# A Nanobody Against Plant Cytosolic Fructose-1,6-bisphosphatase

The target is cytosolic fructose-1,6-bisphosphatase from flowering plants (Mesangiospermae).

Target sequence: MMCSVSPNRTCRYCVVFDPLDGSSNIDCGVSIGTIFGIYMVKDKDNVSLDDVLQPGKHMVAAGYCMYGSSCTLVLSTGNGVNGFTLDPSLGEFILTHPDIKIPKRGKLYSVNEGNAKNWDTPTAKFVEKCKFPKDGSSPKSLRYIGSMVADVHRTLLYGGIFLYPADKKSPNGKLRVLYEVFPMSFLMEQAGGQAFTGEQRALDLVPTKIHQRSPVFLGSYDDVEEIIALYAAEEKKA

Starting nanobody: QVQLVETGGGLVQPGGSLRLSCTASGFTSSKSNRTWYRQAPGKQRELVAVIPALSDYANYTDSVRGRFTISRDNTKNMVYLQMNSLKPEDTAVYYCNVFLGDSWGQGTQVTVSS

Everything below is computed: a model predicts the structures and ranks the variants, and no assay has measured binding. Both chains are numbered sequentially from the first residue shown, so nanobody positions do not follow an antibody numbering scheme.

## Ala53Ser

Mutant Ala53Ser; the predicted binding to the target is preserved, about level with the starting design. Position 53 sits in CDR2, where the binder's Ala53 packs against Gly78 of the target. The model does not settle the new Ser side chain, so no replacement contact can be named. Ser is only slightly larger than Ala, which probably explains why so little changes. A tie does not displace the running best, so Ala53 stays.

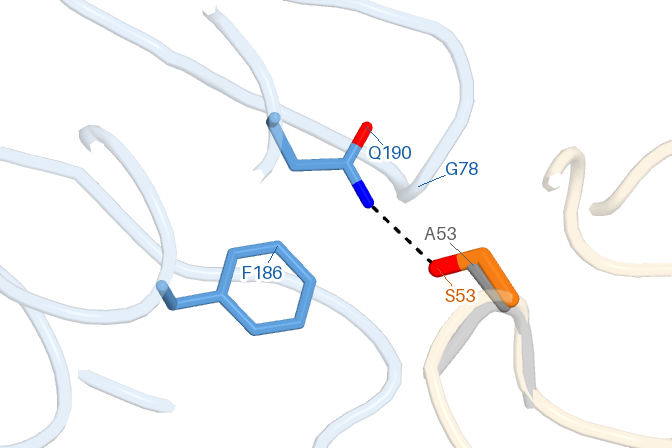
Close-up of Ala53Ser on the binder, with the old side chain in gray, the new one in orange, and target residues Gly78, Phe186 and Gln190 in blue. Here and below, any dashes link polar atoms that lie close in one sampled model; some don't hold up in repeat predictions, and the text doesn't count them.

## Leu54Tyr/Asn59Gly

Against the running best, the Leu54Tyr/Asn59Gly variant loses on predicted affinity. Both positions are in CDR2. In the starting design, the binder's Leu54 packs on target residues Lys57 and Phe186, while Asn59 packs on Met40. Neither replacement is placed reliably. Gly59 has no side chain to offer Met40, and Tyr54 is bulkier and more polar than Leu; either change could contribute, and the pair does not separate them. Both substitutions are dropped.

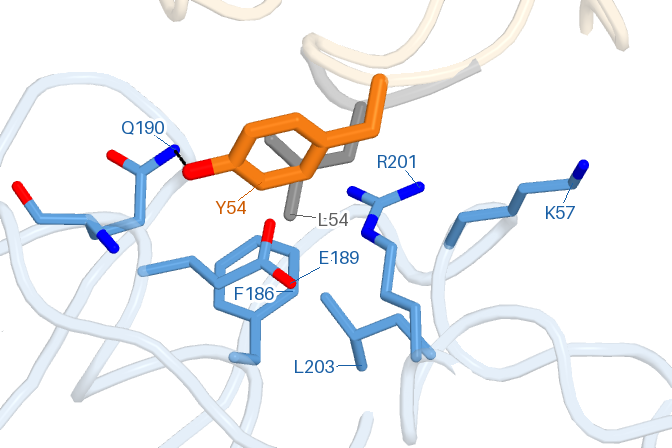
Close-up of Leu54Tyr from the double mutant, with target residues Lys57, Phe186, Glu189, Gln190, Arg201 and Leu203.

## Phe99His

Binding of this binder to the target, given Phe99His, is predicted to drop. Phe99 lies in CDR3 and packs on Tyr13 and Val60 of the target. His99 has no dependable position in the model, so those contacts cannot be counted on. His is also aromatic, but it is smaller and more polar than Phe, which likely makes it a poorer partner for a greasy residue such as Val60. Phe99 is kept.

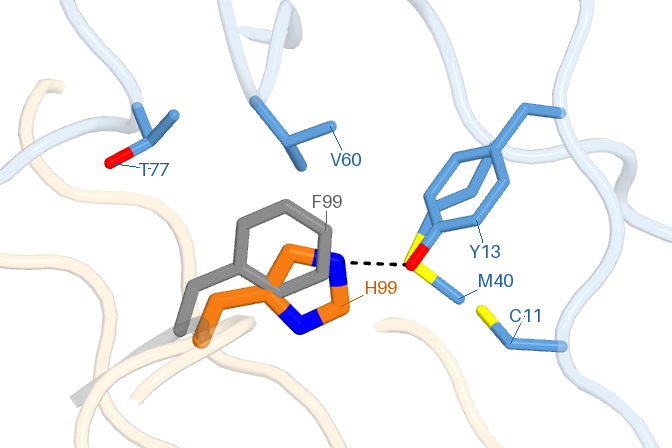
Close-up of Phe99His, with target residues Cys11, Tyr13, Met40, Val60 and Thr77.

## Leu54Asp

Variant Leu54Asp -> predicted affinity loss. This substitution revisits CDR2 position 54, now on its own, where the binder's Leu packs on the target's Lys57 and Phe186. Asp brings a negative charge that might have been expected to pair with Lys57, but the model shows no reliable contact for it. The likely cost is that a small, charged side chain cannot replace Leu's nonpolar contact with Phe186. The starting design remains the running best.

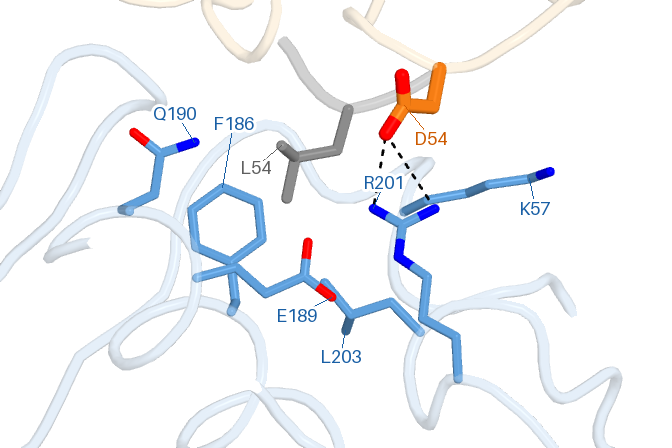
Close-up of Leu54Asp, with target residues Lys57, Phe186, Glu189, Gln190, Arg201 and Leu203.

## Ser32Gly

For Ser32Gly, the predicted outcome is a loss of affinity. Ser32 is in CDR1, and it makes a hydrogen bond to the target's Asn79. Gly has no side chain, so it cannot make a side-chain contact there, and the model gives no clear placement for the residue. Removing the only group that reached Asn79 is the probable reason for the drop. Ser32 is retained.

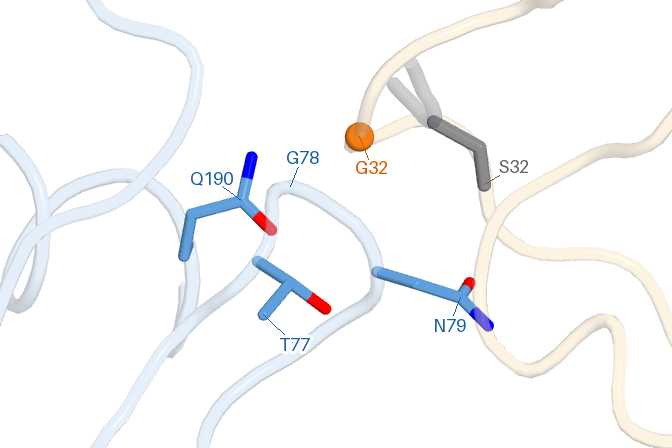
Close-up of Ser32Gly, laid onto the earlier design's pose, with target residues Thr77, Gly78, Asn79 and Gln190.

## Ser55Leu

Mutant Ser55Leu; the predicted binding to the target is diminished. The binder's Ser55, in CDR2, packs on the target's Lys57. Leu is larger and wholly nonpolar, and the model finds no trustworthy arrangement for it. The extra bulk next to a charged Lys is a plausible reason for the loss, although no specific clash is reported. Ser55 stays.

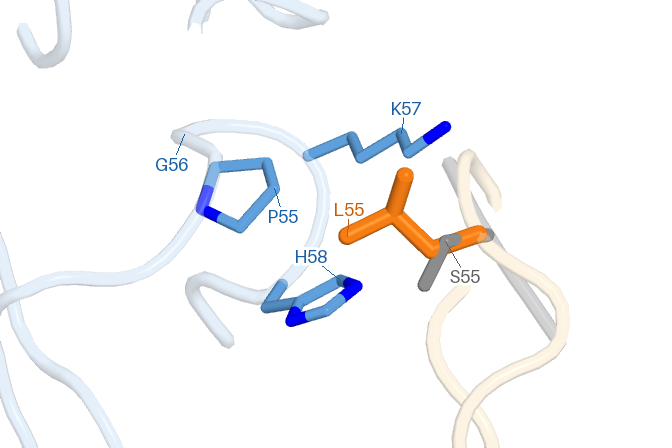
Close-up of Ser55Leu, laid onto the earlier design's pose, with target residues Pro55, Gly56, Lys57 and His58.

## Asn33Met

Against the running best, the Asn33Met variant loses on predicted affinity. Asn33 sits in CDR1 and is well connected: its side chain hydrogen-bonds to the backbone of the target's Val60 and Thr77, its backbone pairs with that of Gly78, and it packs on Gly78. Met33 cannot be located confidently, so none of these contacts can be assumed to survive. Met is longer than Asn, and its size may be hard to accommodate here. Asn33 is restored.

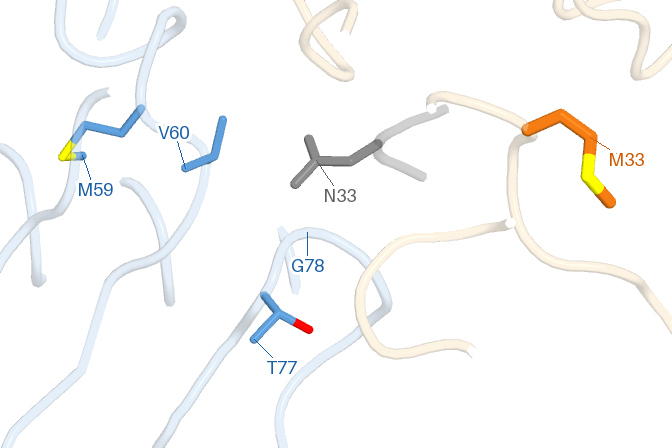
Close-up of Asn33Met, laid onto the earlier design's pose, with target residues Met59, Val60, Thr77 and Gly78.

## Ser32Thr/Pro52Tyr

Binding of this binder to the target, given Ser32Thr/Pro52Tyr, is predicted to stay about level. In CDR1, Thr32 packs on the target's Asn79 where Ser32 had hydrogen-bonded to it. In CDR2, Pro52 makes only slight contact with Lys57, His58 and Met59, whereas Tyr52 packs on His58 and Val60. The new contacts do not produce a predicted gain, and the pairing leaves open whether one substitution offsets the other. Neither is carried forward.

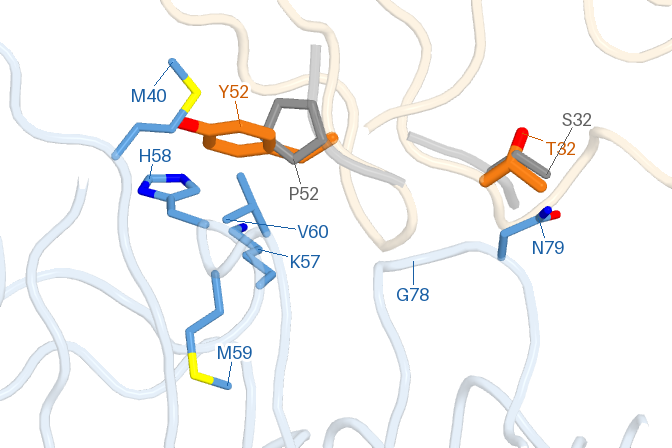
Close-up of Pro52Tyr and Ser32Thr, with target residues Met40, Lys57, His58, Met59, Val60, Gly78 and Asn79.

## Asn33Thr

Variant Asn33Thr -> predicted affinity gain. At this CDR1 position, Thr33 keeps the backbone pairing with the target's Gly78 and the packing on it, but the side-chain hydrogen bonds to the backbone of Val60 and Thr77 disappear. Nearby, the binder's Ser32 now packs on Asn79 instead of hydrogen-bonding to it, and Phe99 adds packing on Thr77. Thr is smaller than Asn, which may let the surfaces fit more closely; that would also agree with the poorer result for the longer Met. Asn33Thr is carried forward, and the design containing it becomes the running best.

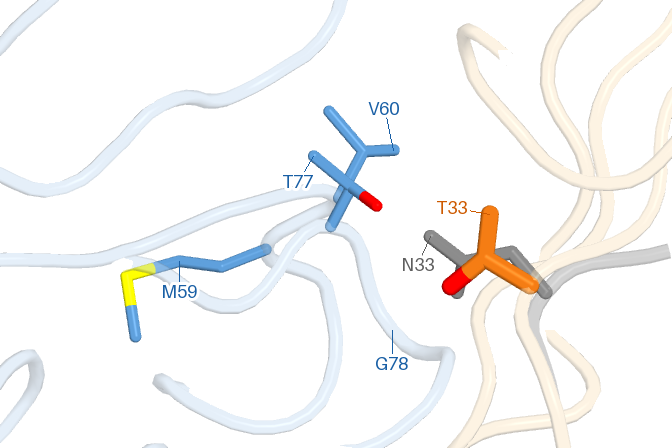
Close-up of Asn33Thr, with target residues Met59, Val60, Thr77 and Gly78.

## Pro52Leu

For Pro52Leu, added to the Thr33 design, the predicted outcome is a gain of affinity. Pro52, in CDR2, packs on the target's His58; Leu52 keeps that contact and adds Val60. Its neighbors also change: Leu54 now packs on Glu189 and hydrogen-bonds through its backbone to Arg201, and Ser55 hydrogen-bonds to the backbone of Lys57. Tyr57 loses its packing on Lys42. A nonpolar Leu beside Val60 is a sensible match, though the neighboring contacts may matter as much. The running best now carries Asn33Thr and Pro52Leu.

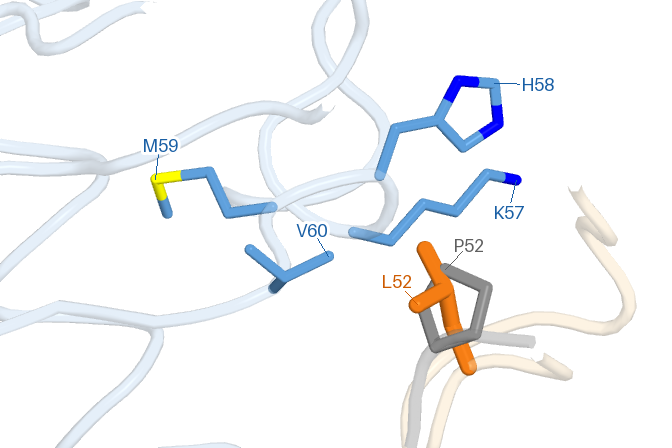
Close-up of Pro52Leu, with target residues Lys57, His58, Met59 and Val60.

## Lys31Glu/Tyr57Val

Mutant Lys31Glu/Tyr57Val; the predicted binding to the target is diminished. In the running best, the CDR1 residue Lys31 only grazes the target's Gly78 and Gln190, and Glu31 has no lasting contact at all. In CDR2, Tyr57 hydrogen-bonds to Lys42 and packs on His58; Val57 keeps the packing but has no polar group with which to bond Lys42. Ser32 regains its hydrogen bond to Asn79, yet the variant still ranks lower. The lost Lys42 bond is a reasonable suspect, but the reversed charge at position 31 was not tested separately. Both substitutions are discarded.

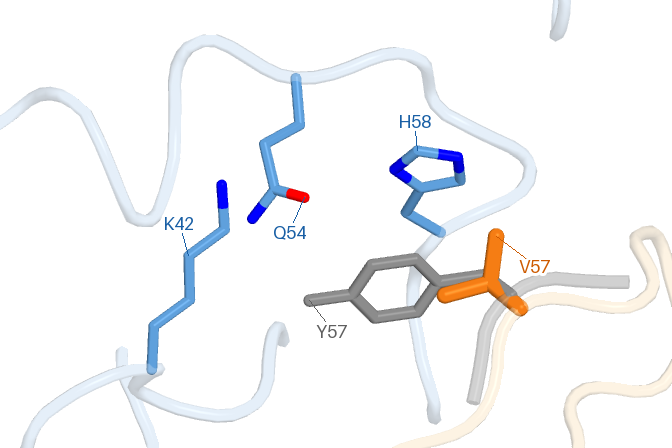
Close-up of Tyr57Val from the double mutant, with target residues Lys42, Gln54 and His58.

## Ala53His

Against the running best, the Ala53His variant loses on predicted affinity, and by a large margin. The CDR2 residue Ala53 packs on the target's Gly78, and His53 is not placed with any certainty. His is much bulkier than Ala, so crowding is the likeliest explanation. The near-neutral result for the small Ser at this position fits that reading. Ala53 stays in the running best.

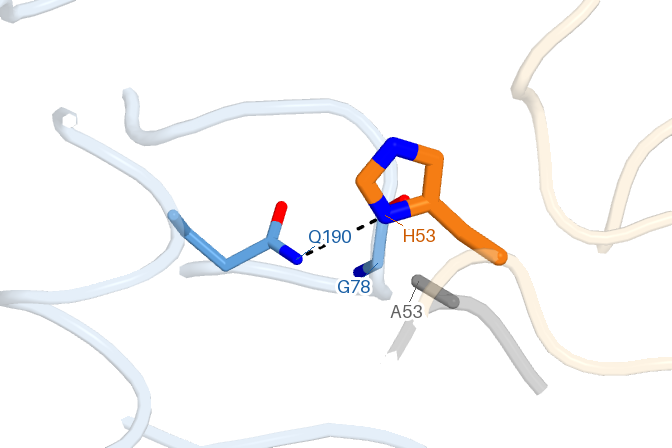
Close-up of Ala53His, with target residues Gly78 and Gln190.

## Thr33Asp

Binding of this binder to the target, given Thr33Asp, is predicted to drop sharply. Thr33 in CDR1 pairs through its backbone with the target's Gly78 and packs on it. The model cannot fix a position for Asp33. Asp is not much larger than Thr, so its negative charge is the more likely problem, with no positively charged partner among the contacts seen at this position. Thr33 is kept.

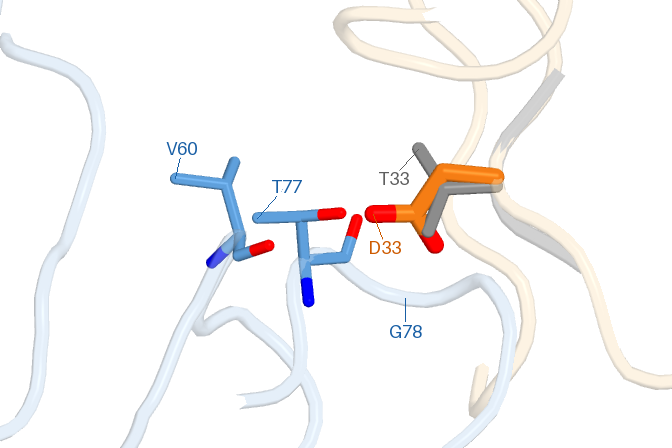
Close-up of Thr33Asp, with target residues Val60, Thr77 and Gly78.

## Val50Ile/Ala53Ser

Variant Val50Ile/Ala53Ser -> predicted affinity gain. Both positions are in CDR2. Ile50 maintains Val50's packing on the target's Met40, with a slightly larger nonpolar side chain. Ser53 maintains Ala53's packing on Gly78 and adds a hydrogen bond to Gln190, while Ser32 regains its bond to Asn79. Ala53Ser alone was about neutral in the starting design, but the background has since changed and Val50Ile was never tried alone, so the gain belongs to the pair. Both substitutions are carried forward.

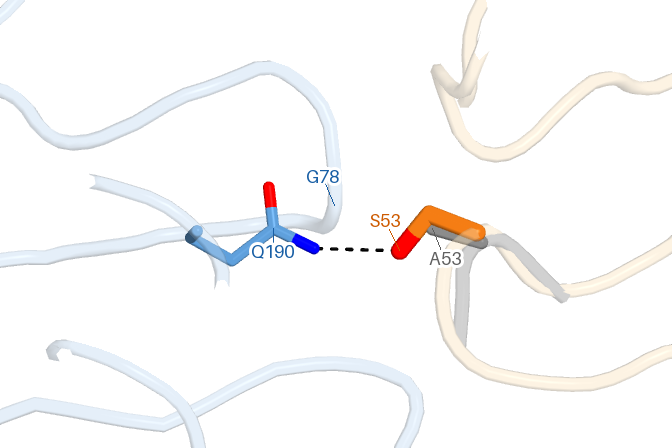
Close-up of Ala53Ser from the double mutant, with target residues Gly78 and Gln190.

## The overall best design

The last running best is the overall best: the starting nanobody with Asn33Thr, Pro52Leu, Val50Ile and Ala53Ser. It is predicted to bind far better than the start, although the model is only moderately confident in its interface.

Final nanobody: QVQLVETGGGLVQPGGSLRLSCTASGFTSSKSTRTWYRQAPGKQRELVAIILSLSDYANYTDSVRGRFTISRDNTKNMVYLQMNSLKPEDTAVYYCNVFLGDSWGQGTQVTVSS

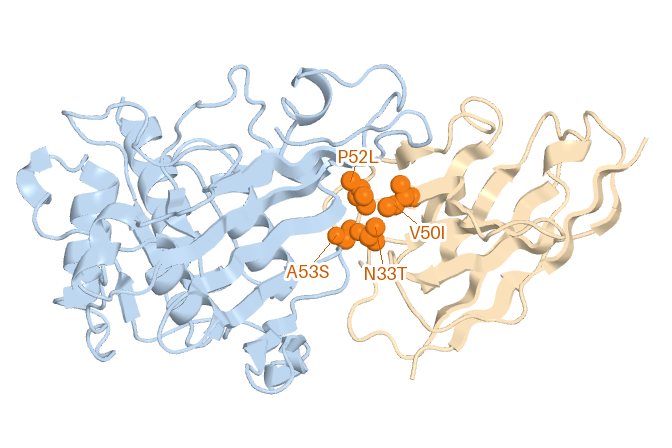
The whole final complex, with the target in pale blue, the binder in pale orange, and the side chains that differ from the start as orange spheres.

## What this target wants from a binder

The predictions favor a close fit around the target's Gly78. Binder position 33 does best with a small, uncharged side chain: Thr is preferred to Asn, while Met and especially Asp fare worse. Position 53 also calls for something small. Ala and Ser are both tolerated, and His is strongly disfavored. At position 32, a small side chain facing Asn79 is favored over Gly, but a hydrogen bond is not essential, since Asn33Thr improves the prediction even as that bond is lost.

Nonpolar side chains suit the neighboring surface. Phe99 against Tyr13 and Val60 is preferred to His, and Leu54 against Phe186 is preferred to Asp; Tyr54 also fared worse, but only alongside Asn59Gly. Leu52, which reaches His58 and Val60, is favored over Pro, whereas Tyr52 was tested only with Ser32Thr and gave no gain. Ile50 against Met40 is promising but unproven apart from Ala53Ser.

Near the target's lysines, polarity and size both matter. Ser55 beside Lys57 is favored over Leu. Tyr57 is worth keeping for its contacts with Lys42 and His58, with the caution that its replacement was paired with Lys31Glu. Asp62, which forms a salt bridge with Lys44, and Arg65, which hydrogen-bonds to the backbone of Lys42, were never varied, so their value is inferred from contacts alone.

The main things to avoid are bulk or charge against Gly78 and polar replacements for Phe99 or Leu54. New contacts alone are no guarantee of a better prediction, as Ser32Thr/Pro52Tyr shows.